Designing a minibinder against a universal stress protein

A phenylalanine on one helix marks the binding site of the target, a universal stress protein family member from Eubacteriales. The starting design, a 63-residue minibinder, gathers several side chains around this ring and pairs its third strand with a neighbouring target strand. All structures and binding effects here are computed predictions; none was measured in a laboratory.

Target sequence: MQLKENTMICVTQQKTCARLIKTGVQIQEKQGGNIFVVHVAPIGWNILGNSKEGEALDYLFDISKEVGAHMTVLRSSEVVKTIIDFCEKHAIRTIVLGESREKSADNNVIAKLSKKIGNSIDIKVLATD

Starting binder: GLTEAEREVLRNSRHPEWREGLRRMLMAEEREHIADGYRVINRVERDGSDEVLELTLIPLPPQ

Structure prediction before any mutation:
């Protein structure tokens, strides 16, 4: 049985990545384990909501590198399922997510995750605007 | 092949460890290699009718 000790930072927007990663680092400093910076996007859509996707990925990589995080990009049409599968695969204890008044799709993901995960994984939600 | 948007992403990437891994993800290639202090992993996972494309960068320990 693998010990659940890792932190997943689920990023959806370039403008909020740094705040979410900072929170994830604070959690990891207290609980230990590895940090996974994860972006899940449908195939063919803009990565991190940025039309200059290369710049967005470079930015995310630079921040992830600075904190020693594993970095994962996933392309999937089933975002919630993909996040849950990632959590199981990598023994995730805590997920850090952003809540935005501007993007209701992000809030829908949070709601669906909360319903499916219940209390098995800690979900930390930050207001990002 | 790659779309023009995907080619633009590759042209704008400034990190060799990220760029090759990203190209492989966009081409749905499964590979694992070492680049510039990272283990770079590309996977393609199937679940029913869905296909999940993965690019993971794992930092290697300091030597």

Variant 1. Problem: Is glutamine in place of Leu53, with isoleucine in place of Leu55, a gain or a loss for the binder? Solution: Seemingly a loss, as predicted against the start. Both third-strand positions keep their backbone hydrogen bonds to target Arg75 and Val73, and Ile55 adds packing on Val73. However, binder Val9 and Val52 lose contacts, and binder Arg43 nears the like-charged target Lys89, which may outweigh that packing.

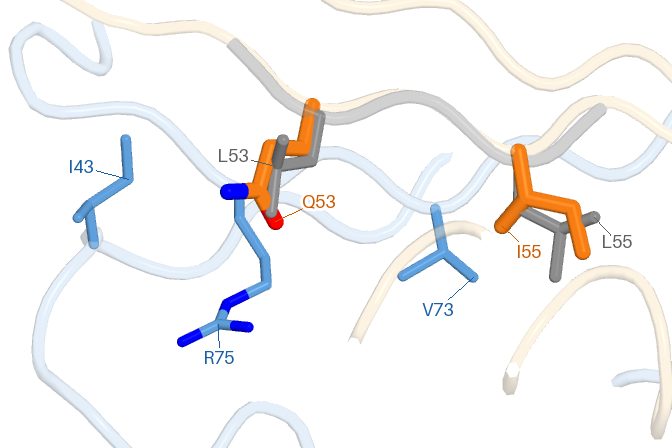
Glutamine in place of Leu53 and isoleucine in place of Leu55 (old side chains gray, new orange), with target Ile43, Val73 and Arg75 (blue). These views use one predicted model apiece and draw its polar contacts as dashes; some don't hold up in repeat predictions, and the text doesn't count them.

Variant 2. Problem: With lysines in place of Glu54 and Leu57, is the binder stronger than the best design so far? Solution: No, it is predicted to be far weaker. Glu54 had a salt bridge to target Lys89, and binder Leu57 lay against target Phe61. Now no reliable pose emerges, plausibly because one lysine faces a like charge and the other a hydrophobic ring.

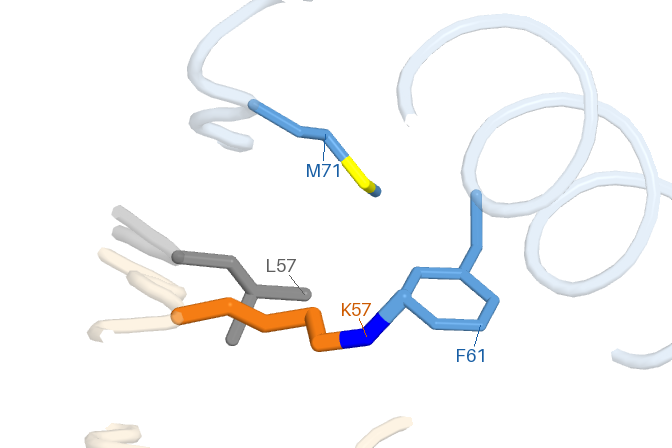
Lysine in place of binder Leu57, with target Phe61 and Met71.

Variant 3. Problem: Does the design bind less well with lysine in place of Asn12 and glutamates in place of Met25 and Asp50? Solution: Yes, far less well in the model. The pose shifts. Lys12 finds no steady partner, and Glu50 remains near the negative target Glu78. Glu25, on the second helix, gives up methionine's packing on target Val73 and Arg75, a patch that may prefer a nonpolar partner.

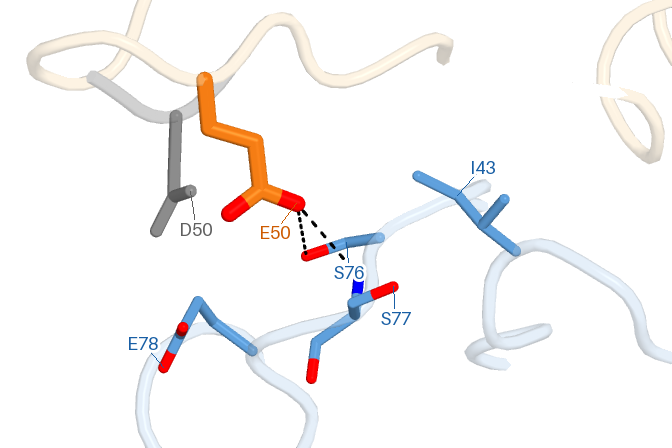
Glutamate in place of Asp50, with target Ser76, Ser77 and Glu78.

Variant 4. Problem: Would you keep or drop phenylalanines in place of binder Leu57 and Ile58? Solution: Drop them; predicted binding suffers. The rings retain the packing on target Phe61 and His70, and Phe57 adds packing on Met71. Binder Arg43 again approaches target Lys89, but the contacts do not clearly explain the loss.

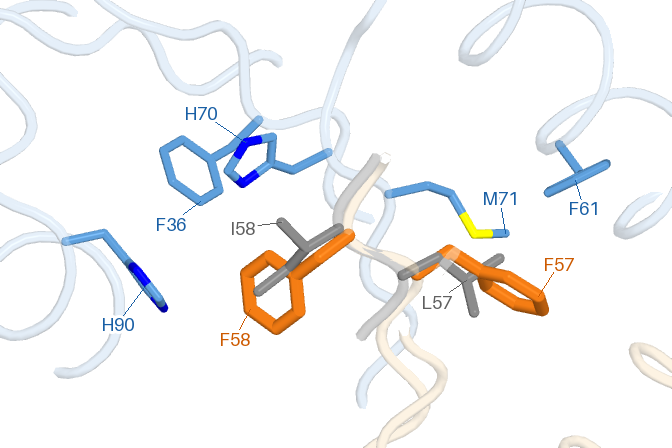
Phenylalanines in place of binder Leu57 and Ile58, with target Phe61, His70 and Met71.

Variant 5. Problem: Does the binder gain or lose from threonine in place of Val9 and phenylalanines in place of His15 and Tyr38? Solution: It is expected to lose. Position 9 moves from target Glu53 to Leu48, while Phe38 packs as tyrosine did. Phe15 still lies on the target helix but cannot make histidine's hydrogen bond to target Asp62, one possible cost.

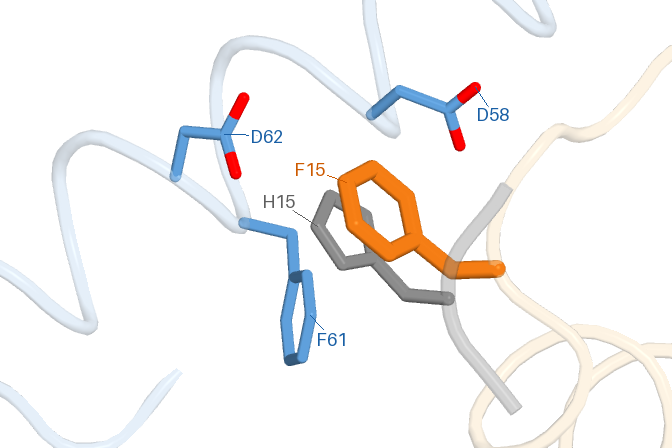
Phenylalanine in place of His15, with target Asp58, Phe61 and Asp62.

Variant 6. Problem: Is the binder stronger with lysine in place of Leu26 and glutamate in place of Asp47? Solution: No, it is computed to be much weaker, with no dependable placement. Leu26 only grazed target Arg75, and Asp47 formed a salt bridge with target Lys81. Lysine may repel the arginine, or the longer acid may fit poorly; the variant cannot separate these effects.

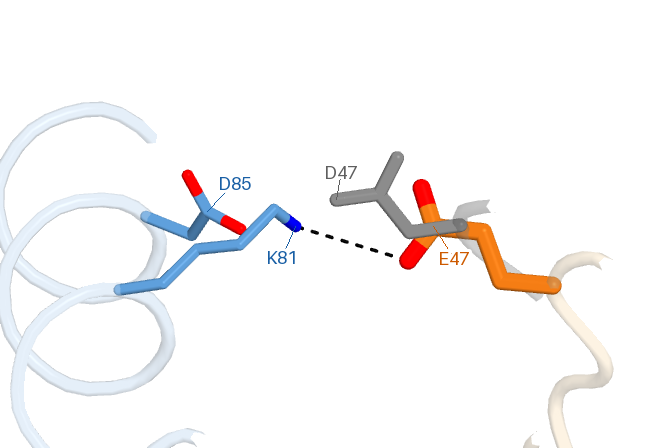
Glutamate in place of Asp47, with target Lys81 and Asp85.

Variant 7. Problem: Does the design bind less well with aspartate in place of His15, glycine in place of Asp50 and phenylalanine in place of Leu55? Solution: Yes, far less well by prediction, and its position becomes uncertain. Aspartate would meet two acids that His15 touched, target Asp58 and Asp62, so repulsion is plausible. Glycine also removes the side chain that bonded to target Ser77, and Phe55 might crowd the paired strands.

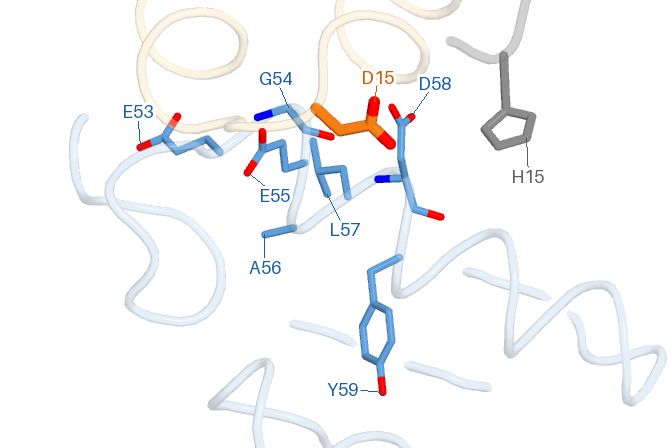
Aspartate in place of His15, laid onto the earlier design's pose, with target residues Glu53 through Tyr59.

Variant 8. Problem: Should leucines in place of binder Val52 and Ile58 stay or go? Solution: They go; modelled binding declines. Leu52 holds target Leu74 but loses valine's contact with Ser76, while Leu58 still meets target His70. Both originals are beta-branched, a shape that generally suits strands and may matter here.

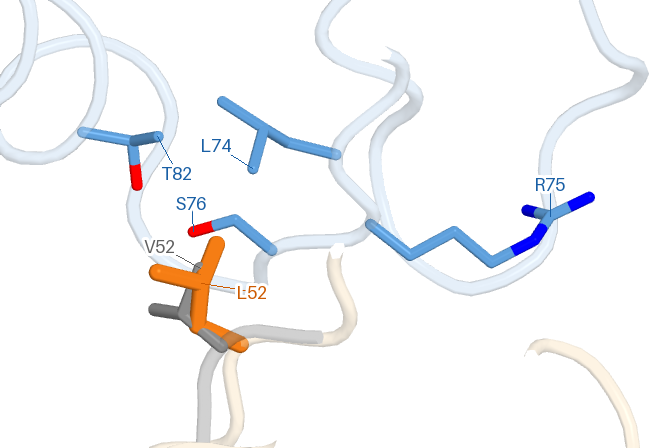
Leucine in place of Val52, with target Leu74, Arg75 and Ser76.

Variant 9. Problem: Is isoleucine in place of Val9, with leucine in place of Trp18, a gain or a loss for the binder? Solution: A predicted gain, making this the best design so far. Ile9, on the first helix, reaches target Trp45 as well as Glu53. Leu18, on the second, keeps tryptophan's contact with target Leu57 and adds Phe61. Together they may improve hydrophobic fit enough to offset the lost salt bridge between binder Glu17 and target Lys65.

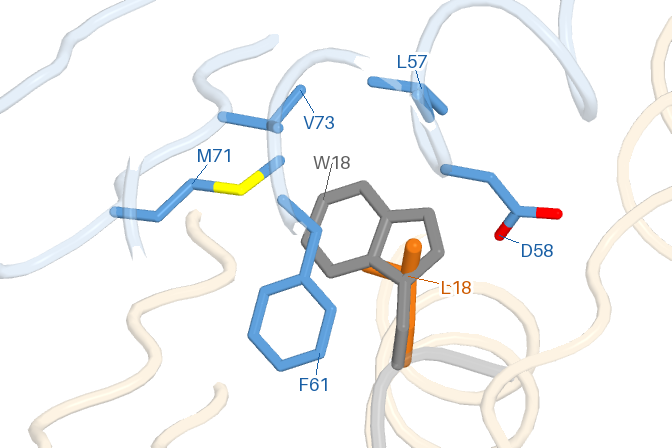
Leucine in place of Trp18, with target Leu57, Phe61 and Met71.

Variant 10. Problem: Do methionine in place of Leu18 and threonine in place of Leu26 make a stronger binder? Solution: No, a far weaker one in the model, lacking a trustworthy pose. Leu18 rested on target Leu57 and Phe61, and Leu26 had come to lie on target Trp45. Flexible methionine and small, polar threonine may cover these hydrophobic surfaces poorly.

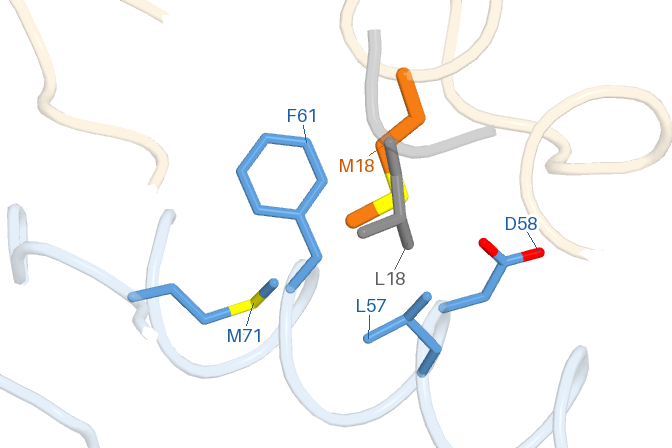
Methionine in place of Leu18, with target Leu57, Phe61 and Met71.

Variant 11. Problem: Does the design bind less well with valine in place of Leu53 and serine in place of Thr56? Solution: No, about as well by prediction, so neither edit is adopted. Val53 loses packing on target Arg75, and binder Leu18 slips off target Phe61. The backbone bond to Arg75 and position 56's hydrogen bond to target Thr72 survive, which may be enough.

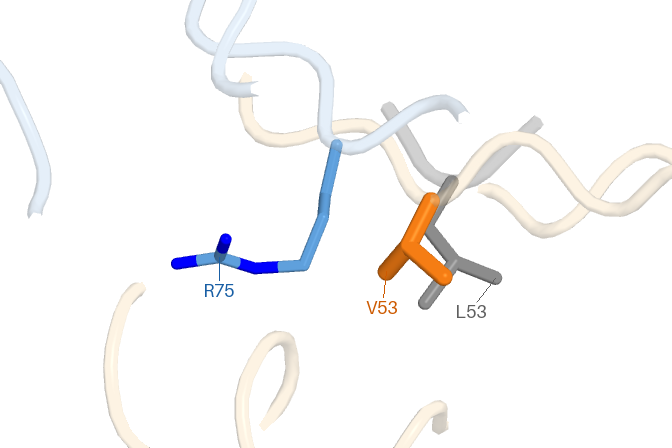
Valine in place of Leu53, with target Arg75.

Variant 12. Problem: Would you keep or drop isoleucine in place of binder Ser13 and tyrosine in place of Leu22? Solution: Keep both; predicted binding improves. Loop position 13 trades a hydrogen bond to target Asp58 for packing on Gly54, where the absence of a side chain leaves room. Tyr22 preserves the contact with target Leu57 and adds a hydrogen bond to Arg75. Either edit could account for the gain.

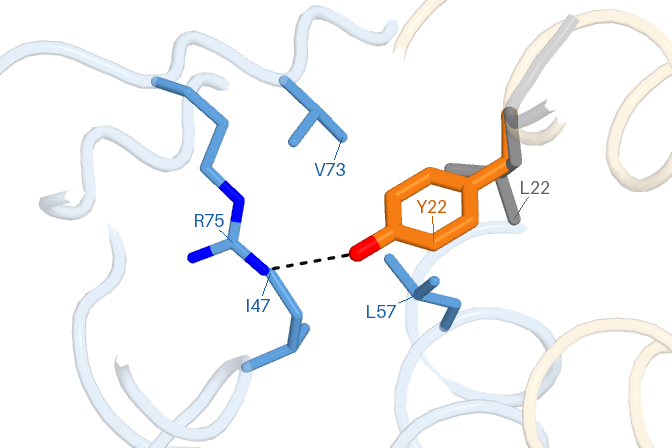
Tyrosine in place of Leu22, with target Leu57, Val73 and Arg75.

Variant 13. Problem: Does the binder gain or lose from valine in place of Ile9, arginine in place of Asp47 and isoleucine in place of Glu51? Solution: It gains in the prediction, and all three edits carry forward. Second-strand Asp47 had lost steady contact, whereas Arg47 lies along target Lys81, hydrogen-bonds to Thr82 and forms a salt bridge with Asp85. Binder Asp50 also gains bonds to target Ser76 and Ser77. Contacts at positions 9 and 51 change little, though no edit is tested alone.

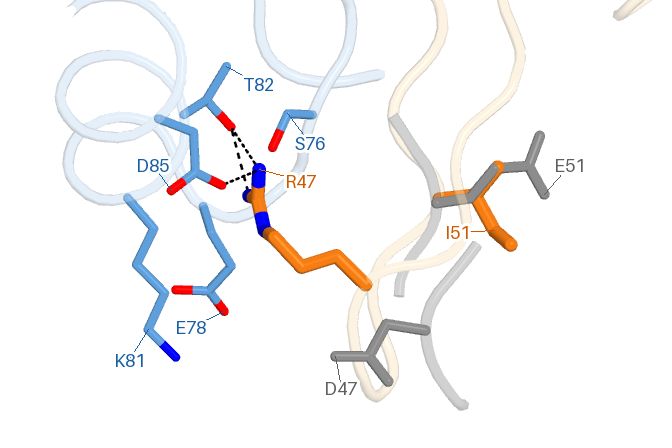
Arginine in place of Asp47 and isoleucine in place of Glu51, with target Ser76, Lys81, Thr82 and Asp85.

Variant 14. Problem: Is the binder stronger with asparagine in place of Ile13 and tyrosine in place of Ile58? Solution: No, it is modelled as weaker. Asn13 bonds to target Asp58 but surrenders packing on Gly54 and Leu57, and binder Tyr22 switches its bond from target Arg75 to Glu53. Tyr58 touches target Phe36 as well as His70, apparently without compensating.

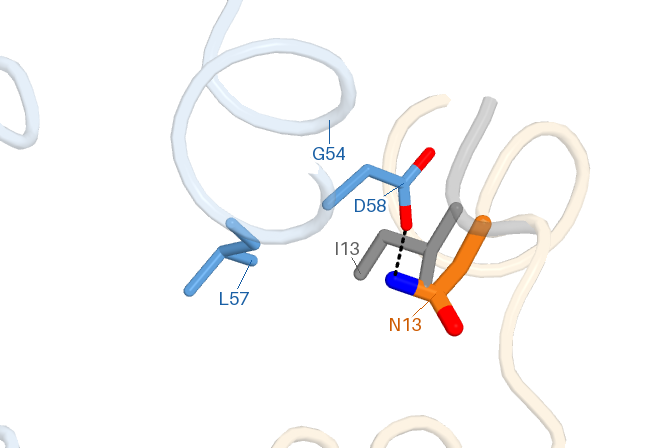
Asparagine in place of Ile13, with target Gly54, Leu57 and Asp58.

Variant 15. Problem: Does the design bind less well with isoleucine in place of Val9 and serine in place of Thr56? Solution: No, computed binding is about equal, and the best design so far stands. These conservative edits preserve the packing on target Glu53 and the hydrogen bond to target Thr72.

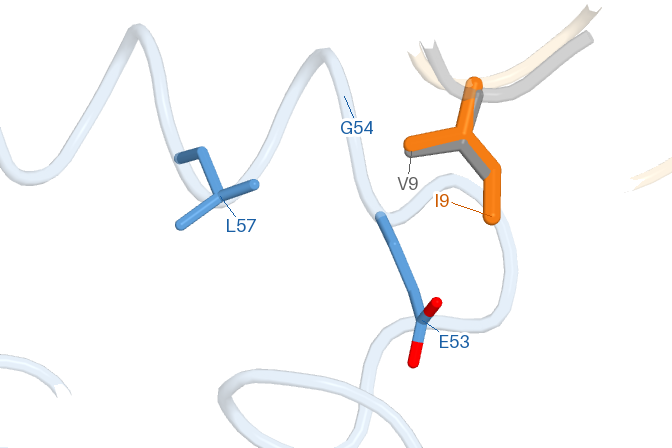
Isoleucine in place of Val9, with target Glu53, Gly54 and Leu57.

Variant 16. Problem: Would you keep or drop glutamate in place of binder Asp50, threonine in place of Ile51 and isoleucine in place of Thr56? Solution: Drop them; expected binding suffers. Glu50 loses aspartate's hydrogen bonds to target Ser76 and Ser77 and sits near the like-charged Glu78. Ile56 has no hydroxyl for target Thr72, while position 51 stays peripheral. The missing bonds probably contribute.

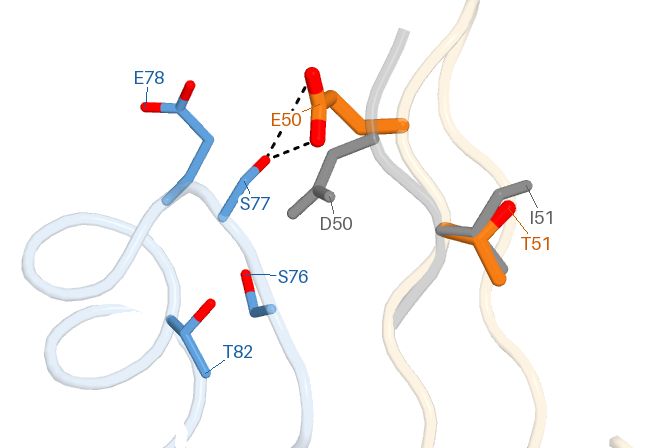
Glutamate in place of Asp50 and threonine in place of Ile51, with target Ser76, Ser77 and Glu78.

Variant 17. Problem: Is glutamate in place of binder Tyr38, with lysines in place of Glu45 and Leu57, a gain or a loss? Solution: A large predicted loss, leaving no credible pose. Glu45 had no steady partner, but Tyr38 and binder Leu57 both pressed against target Phe61. As in variant 2, charge beside that ring may be the trouble.

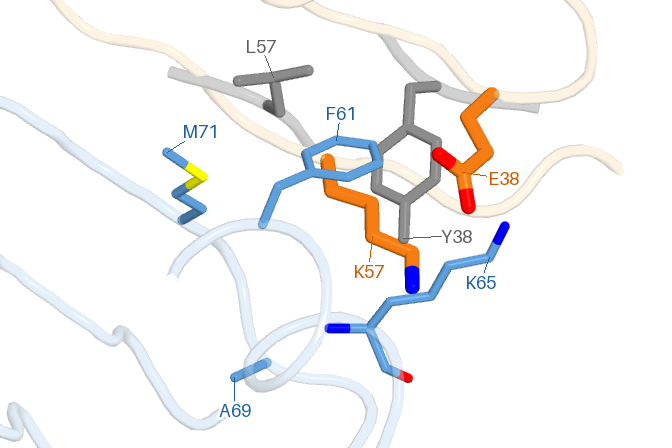
Lysine in place of binder Leu57 and glutamate in place of Tyr38, with target Phe61, Lys65 and Met71.

The best design overall is variant 13, predicted to bind far better than the start, with a confidently modelled interface. It differs from the start by Ile13, Leu18, Tyr22, Arg47 and Ile51.

Final binder: GLTEAEREVLRNIRHPELREGYRRMLMAEEREHIADGYRVINRVERRGSDIVLELTLIPLPPQ

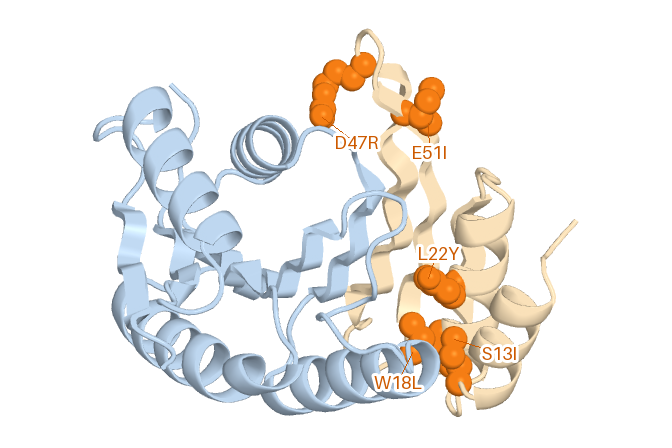
The final complex, with the target pale blue, the binder pale orange and side chains that differ from the start as orange spheres.

The predictions favor a binder that covers target Phe61 and Leu57 with largely hydrophobic side chains: isoleucine at binder position 13, leucines at 18 and 57, and tyrosines at 22 and 38, with Met25 nearby on target Val73. Binder positions 53, 55 and 57 pair through their backbones with target Arg75, Val73 and Met71.

Around this core, they favor matched polar groups: His15 for target Asp62, Arg47 for target Asp85, the short Asp50 for target Ser76 and Ser77, and a hydroxyl at 56 for target Thr72. Position 9 accepts valine or isoleucine. Because the edits came in groups, the cautions are inferences: avoid charge at binder positions 25, 38 and 57, an acid at 15, polar residues at 26, and aromatic rings at 55, 57 and 58.